# Reading a Minibinder, Mutation by Mutation: Copper Chaperone PCu(A)C

The target is the copper chaperone PCu(A)C from *Advenella*.

Target sequence: MKKSIIAVSLGLSAVLMSGAYAQHGHNQGHAINFEVTAEKGTNNVSIDKCWIRLMPSVTPSGGFFEIKNNDSTQIAVIKAIETDAFEETMLHRSYMKDGQSGMEMVPEVIVKAGETLHFAPGGFHVMLEKPVSGLKAGDKIQARFVLGTEDKVPVTCELKPVNARSFDH

Starting binder, the first current lead: QDRRYLFFQFIERVSDFEEFLEFAEERGRGGRFSDFFEKVDEADDEEELEKVFEEMLEIIDDDDVELMKEFIRKLQ

The predicted pose of the binder on its target:
Amino acid sequence: MKKSIIAVSLGLSAVLMSGAYAQHGHNQGHAINFEVTAEKGTNNVSIDKCWIRLMPSVTPSGGFFEIKNNDSTQIAVIKAIETDAFEETMLHRSYMKDGQSGMEMVPEVIVKAGETLHFAPGGFHVMLEKPVSGLKAGDKIQARFVLGTEDKVPVTCELKPVNARSFDH
Amino acid sequence: QDRRYLFFQFIERVSDFEEFLEFAEERGRGGRFSDFFEKVDEADDEEELEKVFEEMLEIIDDDDVELMKEFIRKLQ
């Protein structure tokens, strides 16, 4: 009875929290299973060769770039890429598992101290959807790379045609 | 899986369209893909390119989808 009274009190709190938790947990916990890093990392980065394979709006576009971590000891963390050219962006990677290819959203990307990470076709990429009207290959657009420090690094990215395979090609 | 995302995966994973066209031709399906890639290359603006992709997505069949998936699997 005394444990039942405590359980009833927790049950009342749990019922309110269960309602919020169930709605929250089912929609969030199964789709994304990642840890939000407590580590902010460095803002000492260089971002270059940003290009976007511009796809028709019926298919997603892919964004690619190089990021060098200029810090000798700290990681660099990329959390997001922002631009006014597309309504939706997210960090992704391509993978192969059991002979099947796929893509998955990643919550952040980490660059080890002193290293350069390449976002390239077949690896890490930015998935971009819902392009604004009037974009065409050859256009340049402004992006902001959001770091773990919350700094936003402005980068100009070049839109490239569907058959592009690199920044120079 | 959405056919929109299949095209994203296909374009991302195929490093050489000519290699895919040879693979498709061996299976008697190269003409549709050759025509598609030619139209993509010839499109002058976003509106034309949109129509090319919409048309391809409409005419592509399950055998074409399996062909693309098979090719992606063989790249490993």
């Amino acid at each position: 009875m005394k444990k039942s009274i405590i359980a009833v009190s927790l049950g009342l709190s749990a019922v309110l929290m269960s309602g919020a938790y169930a709605q929250h947990g089912h929609n969030q916990g199964h789709a994304i299973n990642f840890e939000v890093t407590a580590e902010k990392g460095t803002n000492n980065v260089s971002i270059d060769k940003c290009w976007i394979r511009l796809m028709p709006s019926v298919t997603p576009s892919g964004g690619f770039f190089e990021i060098k971590n200029n810090d000798s000891t700290q990681i660099a963390v990329i959390k997001a890429i922002e631009t006014d050219a597309f309504e939706e962006t997210m960090l992704h990677r391509s993978y192969m598992k059991d002979g099947q290819s796929g893509m998955e959203m990643v919550p952040e990307v980490i660059v080890k101290a002193g290293e350069t990470l390449h976002f390239a076709p077949g690896g890490f990429h930015v998935m971009l959807e819902k392009p604004v009207s009037g974009l065409k290959a050859g256009d340049k657009i402004q992006a902001r790379f959001v770091l773990g420090t919350e700094d936003k690094v402005p980068v100009t990215c070049e839109l490239k045609p569907v058959n592009a395979r690199s920044f120079d090609h | 899986q959405d056919r929109r995302y299949l095209f994203f995966q296909f374009i991302e994973r195929v490093s050489d369209f000519e290699e895919f066209l040879e693979f498709a031709e061996e299976r008697g399906r190269g003409g549709r893909f050759s025509d598609f890639f030619e139209k993509v290359d010839e499109a002058d603006d976003e509106e034309e390119l949109e129509k090319v992709f919409e048309e391809m997505l409409e005419i592509i069949d399950d055998d074409d989808v399996e062909l693309m998936k098979e090719f992606i699997r063989k790249l490993q």

A structure prediction model produces every structure and binding outcome given here; none is a laboratory measurement.

## 1. p.Lys69Gln

I'm deciding whether to order the p.Lys69Gln mutant of this binder. Does it bind the target better or worse than the current lead?

Result: Better; predicted binding improves, and Gln69 is carried forward. On helix 5, the binder's Lys69 has no steady contact with the target. Gln69 hydrogen-bonds to target Gln100 and Ser101, including the Ser101 backbone. A likely reason is that a neutral, polar side chain suits this polar patch. The gain outweighs the loss of a hydrogen bond between binder Tyr5 and target Glu129.

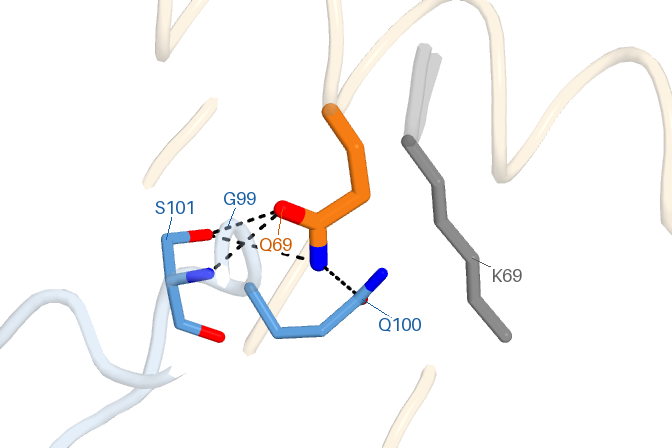
Close-up of p.Lys69Gln, with the old side chain in gray, the new one in orange, and target residues Gly99, Gln100 and Ser101 in blue. In every panel, a dashed line is a polar contact in that particular model; some don't hold up in repeat predictions, and the text doesn't count them.

## 2. p.Phe53Trp

What does p.Phe53Trp do to the binder's affinity for the target?

Result: Lowers it, according to the prediction; the lead keeps Phe53. This helix 4 residue sits against target Met55 and Pro56. Trp53 touches both, adds Val58 and Thr59, and even hydrogen-bonds to Thr59. Yet the whole binder shifts in its pose, and Glu50 loses its packing on Val58. Perhaps the larger ring system is too bulky here, since the local contacts alone would not suggest a loss.

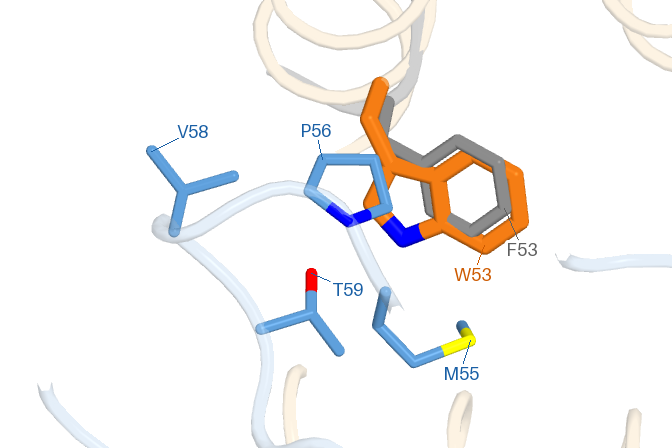
Close-up of p.Phe53Trp, with the old binder laid onto the new pose, near target Met55, Pro56, Val58 and Thr59.

## 3. p.Tyr5Phe + p.Arg13Tyr + p.Glu50Met

What consequence does p.Tyr5Phe + p.Arg13Tyr + p.Glu50Met have for the binding of the binder to the target?

Result: Binding is predicted to become weaker, so none of the three mutations is kept. On helix 1, Phe5 still packs on target Pro60 and Met127 but loses Met103, while Tyr13 still rests on Gly122. On helix 4, Met50 keeps its contact with Pro56 and Val58 but gives up Glu50's hydrogen bonds to Ser57 and the Val58 backbone. Those lost polar contacts are a plausible cause, though the mutant cannot separate the three changes.

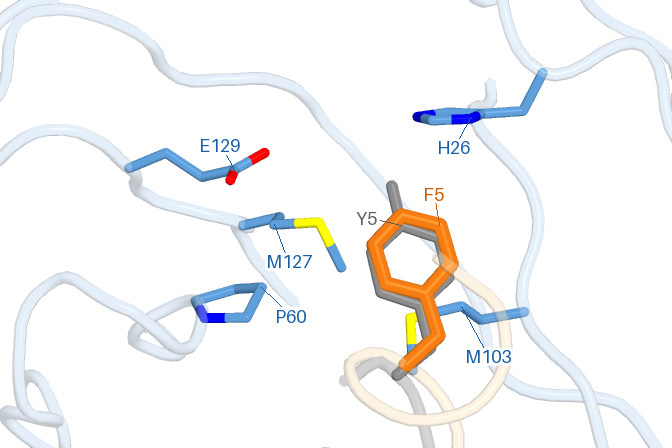
Close-up of p.Tyr5Phe, with target His26, Pro60, Met103, Met127 and Glu129.

## 4. p.Phe53Asp

How would you characterise the impact of p.Phe53Asp on the bound state?

Result: The bound state is destabilised, the model predicts, and Phe53 stays in the lead. Asp53 gains hydrogen bonds to target Thr59 and the Val58 backbone, but it no longer packs on Met55. Neighbouring Glu50 and Glu54 also lose contacts with the target's Ser57 and Val58. The likely problem is a small, charged group replacing a greasy aromatic one beside Met55 and Pro56.

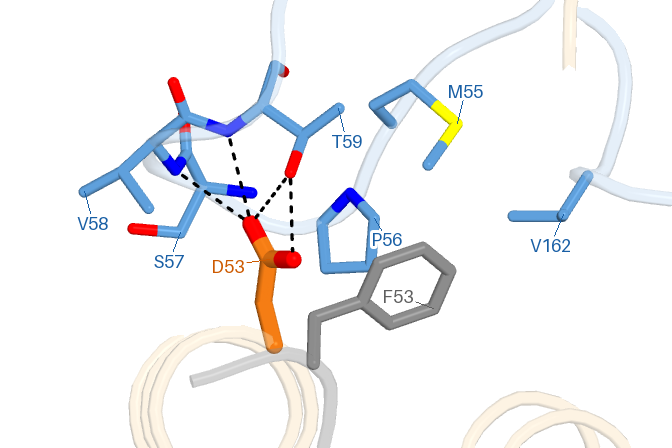
Close-up of p.Phe53Asp, with target Met55, Pro56, Ser57, Val58, Thr59 and Val162.

## 5. p.Phe53Ile + p.Gln69His

In a hypothetical where the current lead acquires p.Phe53Ile + p.Gln69His, which direction would binding move?

Result: Downward, most likely, by the model's estimate; the lead is unchanged. Ile53 is hydrophobic and packs on target Pro56, Val58 and Thr59, but misses Met55. His69, on helix 5, still hydrogen-bonds to Ser101 but no longer to Gln100. Binder Ile11 and Gln76 also lose their packing on Met55 and Met96. Either mutation could be responsible, and Ile53's lack of an aromatic ring may matter.

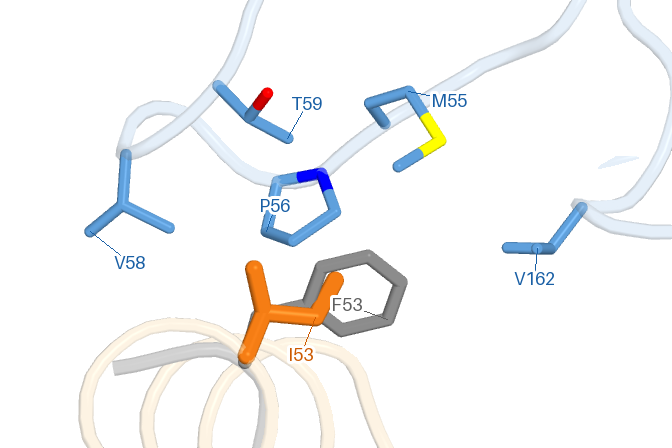
Close-up of p.Phe53Ile, with target Met55, Pro56, Val58, Thr59 and Val162.

## 6. p.Glu12Asp + p.Ile59Lys

I'm deciding whether to order the p.Glu12Asp + p.Ile59Lys mutant of this binder. Does it bind the target better or worse than the current lead?

Result: Better; binding is predicted to improve, and both mutations enter the lead. On helix 1, Asp12 keeps Glu12's packing on target Pro121 and its hydrogen bond to the Gly122 backbone, and adds a salt bridge with Arg53. That pairing of opposite charges may explain the gain. Lys59, on helix 4, has no steady target contact, as Ile59 had none, so its share is unknown.

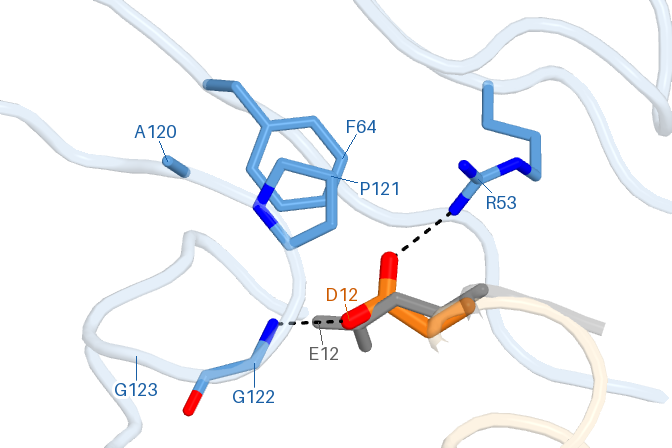
Close-up of p.Glu12Asp, with target Arg53, Phe64, Ala120, Pro121, Gly122 and Gly123.

## 7. p.Asp12Ser + p.Leu67Val + p.Arg73Ala

What does p.Asp12Ser + p.Leu67Val + p.Arg73Ala do to the binder's affinity for the target?

Result: Lowers it, in the model's view; all three mutations are dropped. Ser12 still hydrogen-bonds to target Arg53 but, being uncharged, cannot form the salt bridge, and its contacts with Pro121 and Gly122 go too. On helix 5, Ala73 is too short to keep Arg73's hydrogen bond to the Gly99 backbone and has little left against Met96. Position 67 has no steady contact before or after. Losses at 12 and 73 probably both matter, but they are not isolated.

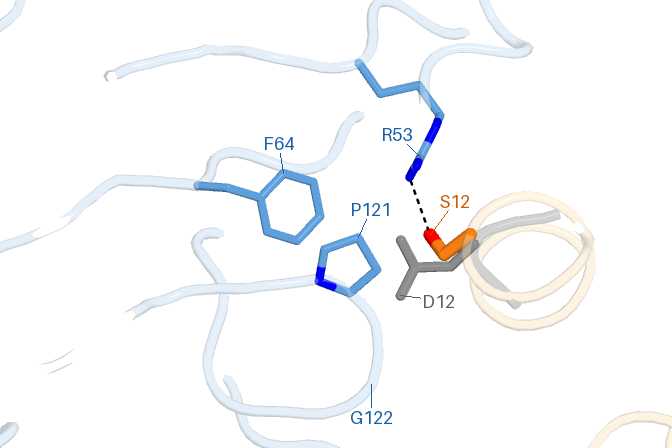
Close-up of p.Asp12Ser, with target Arg53, Phe64, Pro121 and Gly122.

## 8. p.Glu50Gln

What consequence does p.Glu50Gln have for the binding of the binder to the target?

Result: None of note; predicted binding is unchanged, and the lead keeps Glu50. Gln50 has the same reach on helix 4 without the charge. It still hydrogen-bonds to the side chain and backbone of target Ser57 and packs on Pro56, though its packing on Ser57 and Val58 is lost. The preserved hydrogen bonds suggest that the negative charge is not essential.

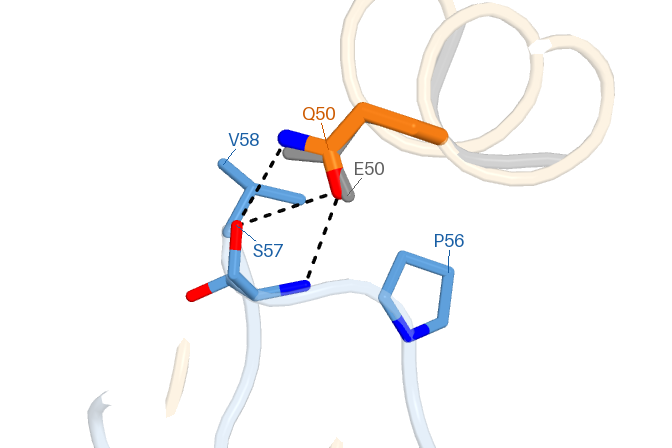
Close-up of p.Glu50Gln, with target Pro56, Ser57 and Val58.

## 9. p.Glu46Leu

How would you characterise the impact of p.Glu46Leu on the bound state?

Result: The bound state is essentially unaltered, by prediction, and Glu46 remains. On helix 4, Glu46 only grazes target Leu135, Lys136 and Ala137. Leu46 instead packs on Leu54 and Pro131, a sensible match of hydrophobic groups. Across the interface, however, binder Gln69 loses its contacts with Gln100 and the Ser101 backbone, which may cancel the benefit.

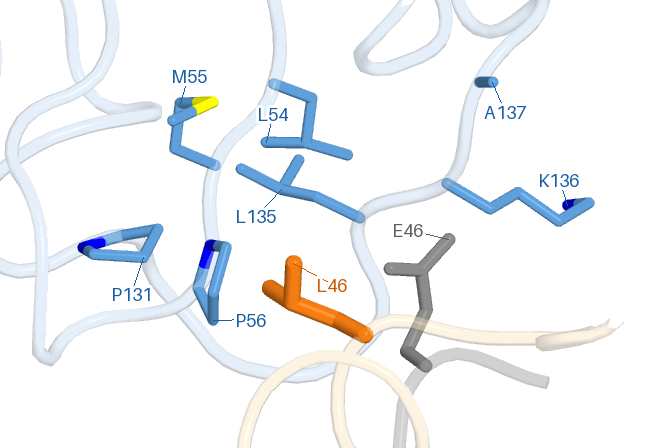
Close-up of p.Glu46Leu, with target Leu54, Met55, Pro56, Pro131, Leu135, Lys136 and Ala137.

## 10. p.Arg4Phe + p.Phe8Leu + p.Gln9Glu

In a hypothetical where the current lead acquires p.Arg4Phe + p.Phe8Leu + p.Gln9Glu, which direction would binding move?

Result: Downward, most likely, on the computed evidence; the lead stands. All three mutations are on helix 1. Phe4 packs on target Thr59 and Pro60 but cannot replace Arg4's salt bridge with Glu129. Leu8 loses contact with Ser61, Gly62 and His125. Glu9 hydrogen-bonds to Ser94 but gives up Ser101 and the Gly102 backbone. The lost charge pair is one plausible cause among several.

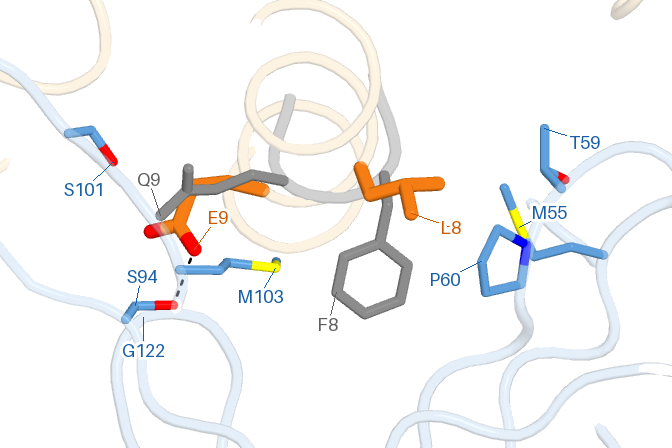
Close-up of p.Phe8Leu and p.Gln9Glu, with target Met55, Thr59, Pro60, Ser94, Ser101, Met103 and Gly122.

## 11. p.Phe8Ala + p.Asp12Glu + p.Ile72Val

I'm deciding whether to order the p.Phe8Ala + p.Asp12Glu + p.Ile72Val mutant of this binder. Does it bind the target better or worse than the current lead?

Result: Worse; predicted binding drops, and nothing is carried forward. Ala8 retains only target Pro60 from Phe8's wide set of contacts, as expected for so small a side chain. Glu12 packs on Arg53 but loses the salt bridge. On helix 5, Val72 makes only slight contact with Met96 and Ser101. The shrinkage at position 8 is the most visible loss, but the mutations are not tested apart.

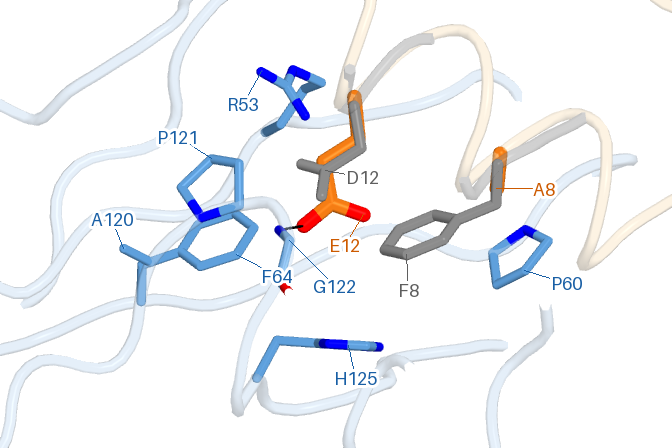
Close-up of p.Asp12Glu and p.Phe8Ala, with target Arg53, Pro60, Phe64, Ala120, Pro121, Gly122 and His125.

## 12. p.Phe8Arg

What does p.Phe8Arg do to the binder's affinity for the target?

Result: Raises it, the model predicts, so Arg8 joins the lead. Phe8 packs on target Pro60, Ser61, Gly62, Met103 and His125. Arg8 exchanges much of that for packing on Met55, Thr59 and Pro60, plus hydrogen bonds to His125 and the Ser61 backbone. A long side chain with a polar end probably suits this mixed surface, even though Asp12 loses its hydrogen bond to the Gly122 backbone.

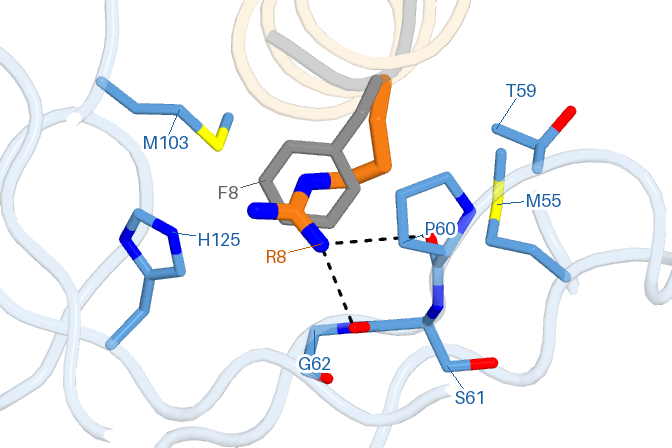
Close-up of p.Phe8Arg, with target Met55, Thr59, Pro60, Ser61, Gly62, Met103 and His125.

## 13. p.Glu50Asn

What consequence does p.Glu50Asn have for the binding of the binder to the target?

Result: Binding is expected to become weaker, and Glu50 is retained. Asn50 still packs on target Pro56 and hydrogen-bonds to the Ser57 backbone. It loses the hydrogen bonds to the Ser57 side chain and the Val58 backbone. Asn is shorter than Glu or Gln, so reduced reach is the likely cause.

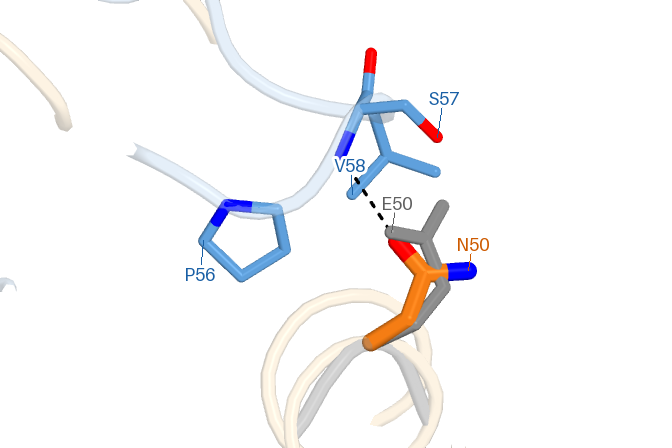
Close-up of p.Glu50Asn, with target Pro56, Ser57 and Val58.

## 14. p.Gln9Asp

How would you characterise the impact of p.Gln9Asp on the bound state?

Result: The bound state is unaltered in the prediction, and the lead keeps Gln9. On helix 1, Asp9 swaps hydrogen bonds to target Ser94 and the Gly102 backbone for one to Ser101, while still packing on Gly102 and Met103. Nearby, binder Tyr5 gains a hydrogen bond to Glu129, but Arg8 and Ile11 lose Met55. These gains and losses may simply balance.

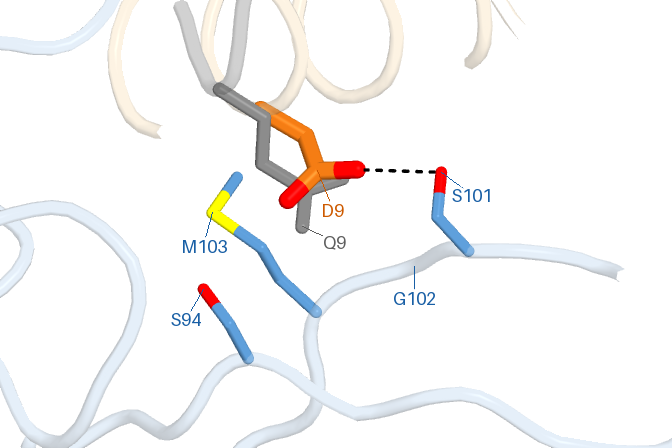
Close-up of p.Gln9Asp, with target Ser94, Ser101, Gly102 and Met103.

## 15. p.Asp16Glu + p.Glu46Tyr + p.Ile72Leu

In a hypothetical where the current lead acquires p.Asp16Glu + p.Glu46Tyr + p.Ile72Leu, which direction would binding move?

Result: Upward, most likely, as modelled; all three mutations join the lead. In the loop after helix 1, Glu16 forms a salt bridge with target Arg165, which Asp16 only grazes. Tyr46 packs on Leu54, Met55 and Pro56 and hydrogen-bonds to the Leu54 backbone. Leu72 packs on Ser101. The new charge pair and aromatic contact both offer plausible help, but the credit remains shared.

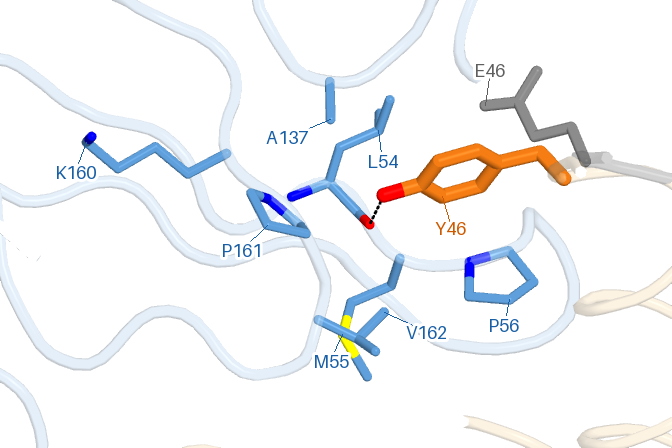
Close-up of p.Glu46Tyr, with target Leu54, Met55, Pro56, Ala137, Lys160, Pro161 and Val162.

## 16. p.Tyr46Trp + p.Phe53Met + p.Glu54Trp

I'm deciding whether to order the p.Tyr46Trp + p.Phe53Met + p.Glu54Trp mutant of this binder. Does it bind the target better or worse than the current lead?

Result: Far worse; binding is predicted to drop sharply, and the lead stays as it is. All three positions lie on helix 4. Trp46 keeps Tyr46's packing but loses the hydrogen bond to target Leu54's backbone. Met53 still touches Pro56 and Val162 but not Met55, and Trp54 packs on Val58 as Glu54 does. Elsewhere, the Glu16 salt bridge with Arg165 disappears. These contacts do not fully explain so large a fall.

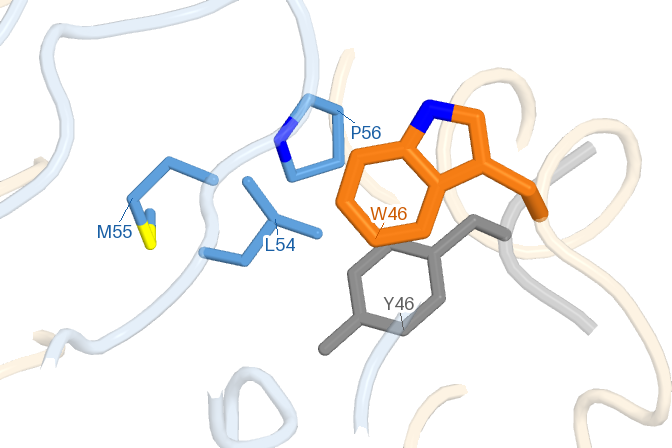
Close-up of p.Tyr46Trp, with the old binder laid onto the new pose, near target Leu54, Met55 and Pro56.

## 17. p.Arg13Gln

What does p.Arg13Gln do to the binder's affinity for the target?

Result: Lowers it, by the model's reckoning, and Arg13 stays. Near the end of helix 1, Arg13 packs on target Pro121 and Gly122; Gln13 leaves only a faint contact with Gly122. The shorter side chain probably covers less of this surface. Binder Glu16 also loses its salt bridge with Arg165, and Phe53 its packing on Val162.

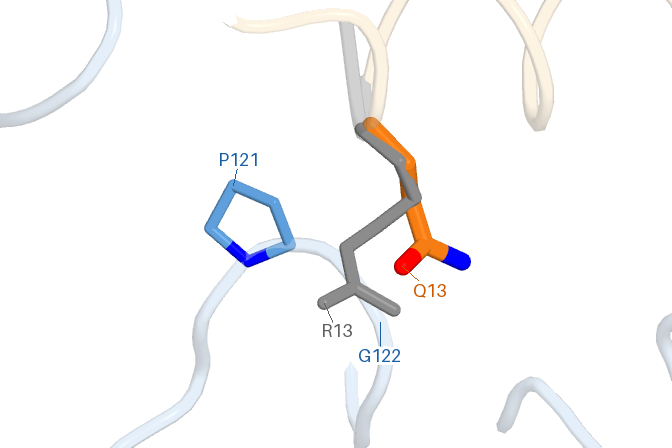
Close-up of p.Arg13Gln, with target Pro121 and Gly122.

## The best design

The overall best is the lead from trial 15, carrying p.Phe8Arg + p.Glu12Asp + p.Asp16Glu + p.Glu46Tyr + p.Ile59Lys + p.Lys69Gln + p.Ile72Leu. It is predicted to bind far better than the starting design.

Final binder sequence: QDRRYLFRQFIDRVSEFEEFLEFAEERGRGGRFSDFFEKVDEADDYEELEKVFEEMLEKIDDDDVELMQEFLRKLQ

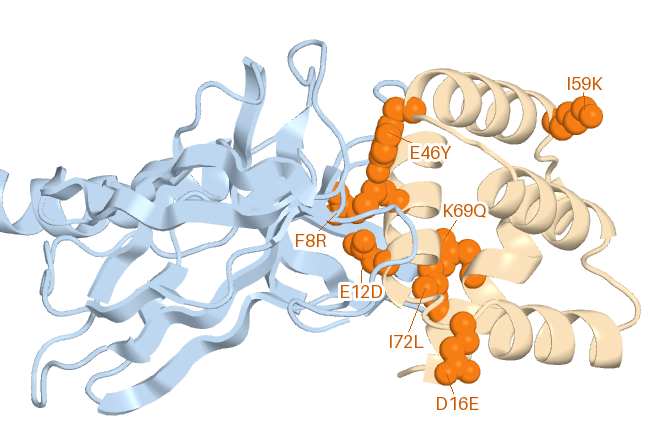
The whole final complex, with the target in pale blue, the binder in pale orange, and the side chains that differ from the start as orange spheres.

## What this target wants from a binder

The predictions favor three contact regions. On helix 1, position 8 favors a long side chain with a polar end: Arg reaches target His125 and the Ser61 backbone. Position 12 seems to favor Asp opposite Arg53, though every mutant there carries other changes. Arg13 is worth keeping over Gln, and Gln9 tolerates Asp. Just beyond the helix, Glu16 is a promising partner for Arg165, again without isolated proof.

On helix 4, keep Phe53 against Met55 and Pro56; Trp and Asp each weaken predicted binding alone, and Ile and Met appear only in weaker combinations. Position 50 needs the reach of Glu or Gln to hydrogen-bond with Ser57; Asn falls short. Tyr46 looks useful beside Leu54, while Leu there is neutral.

On helix 5, Gln69 suits the polar Gln100 and Ser101 patch better than Lys. Avoid shortening side chains that span a contact, adding bulk at position 53, or giving up a charge pair without a replacement.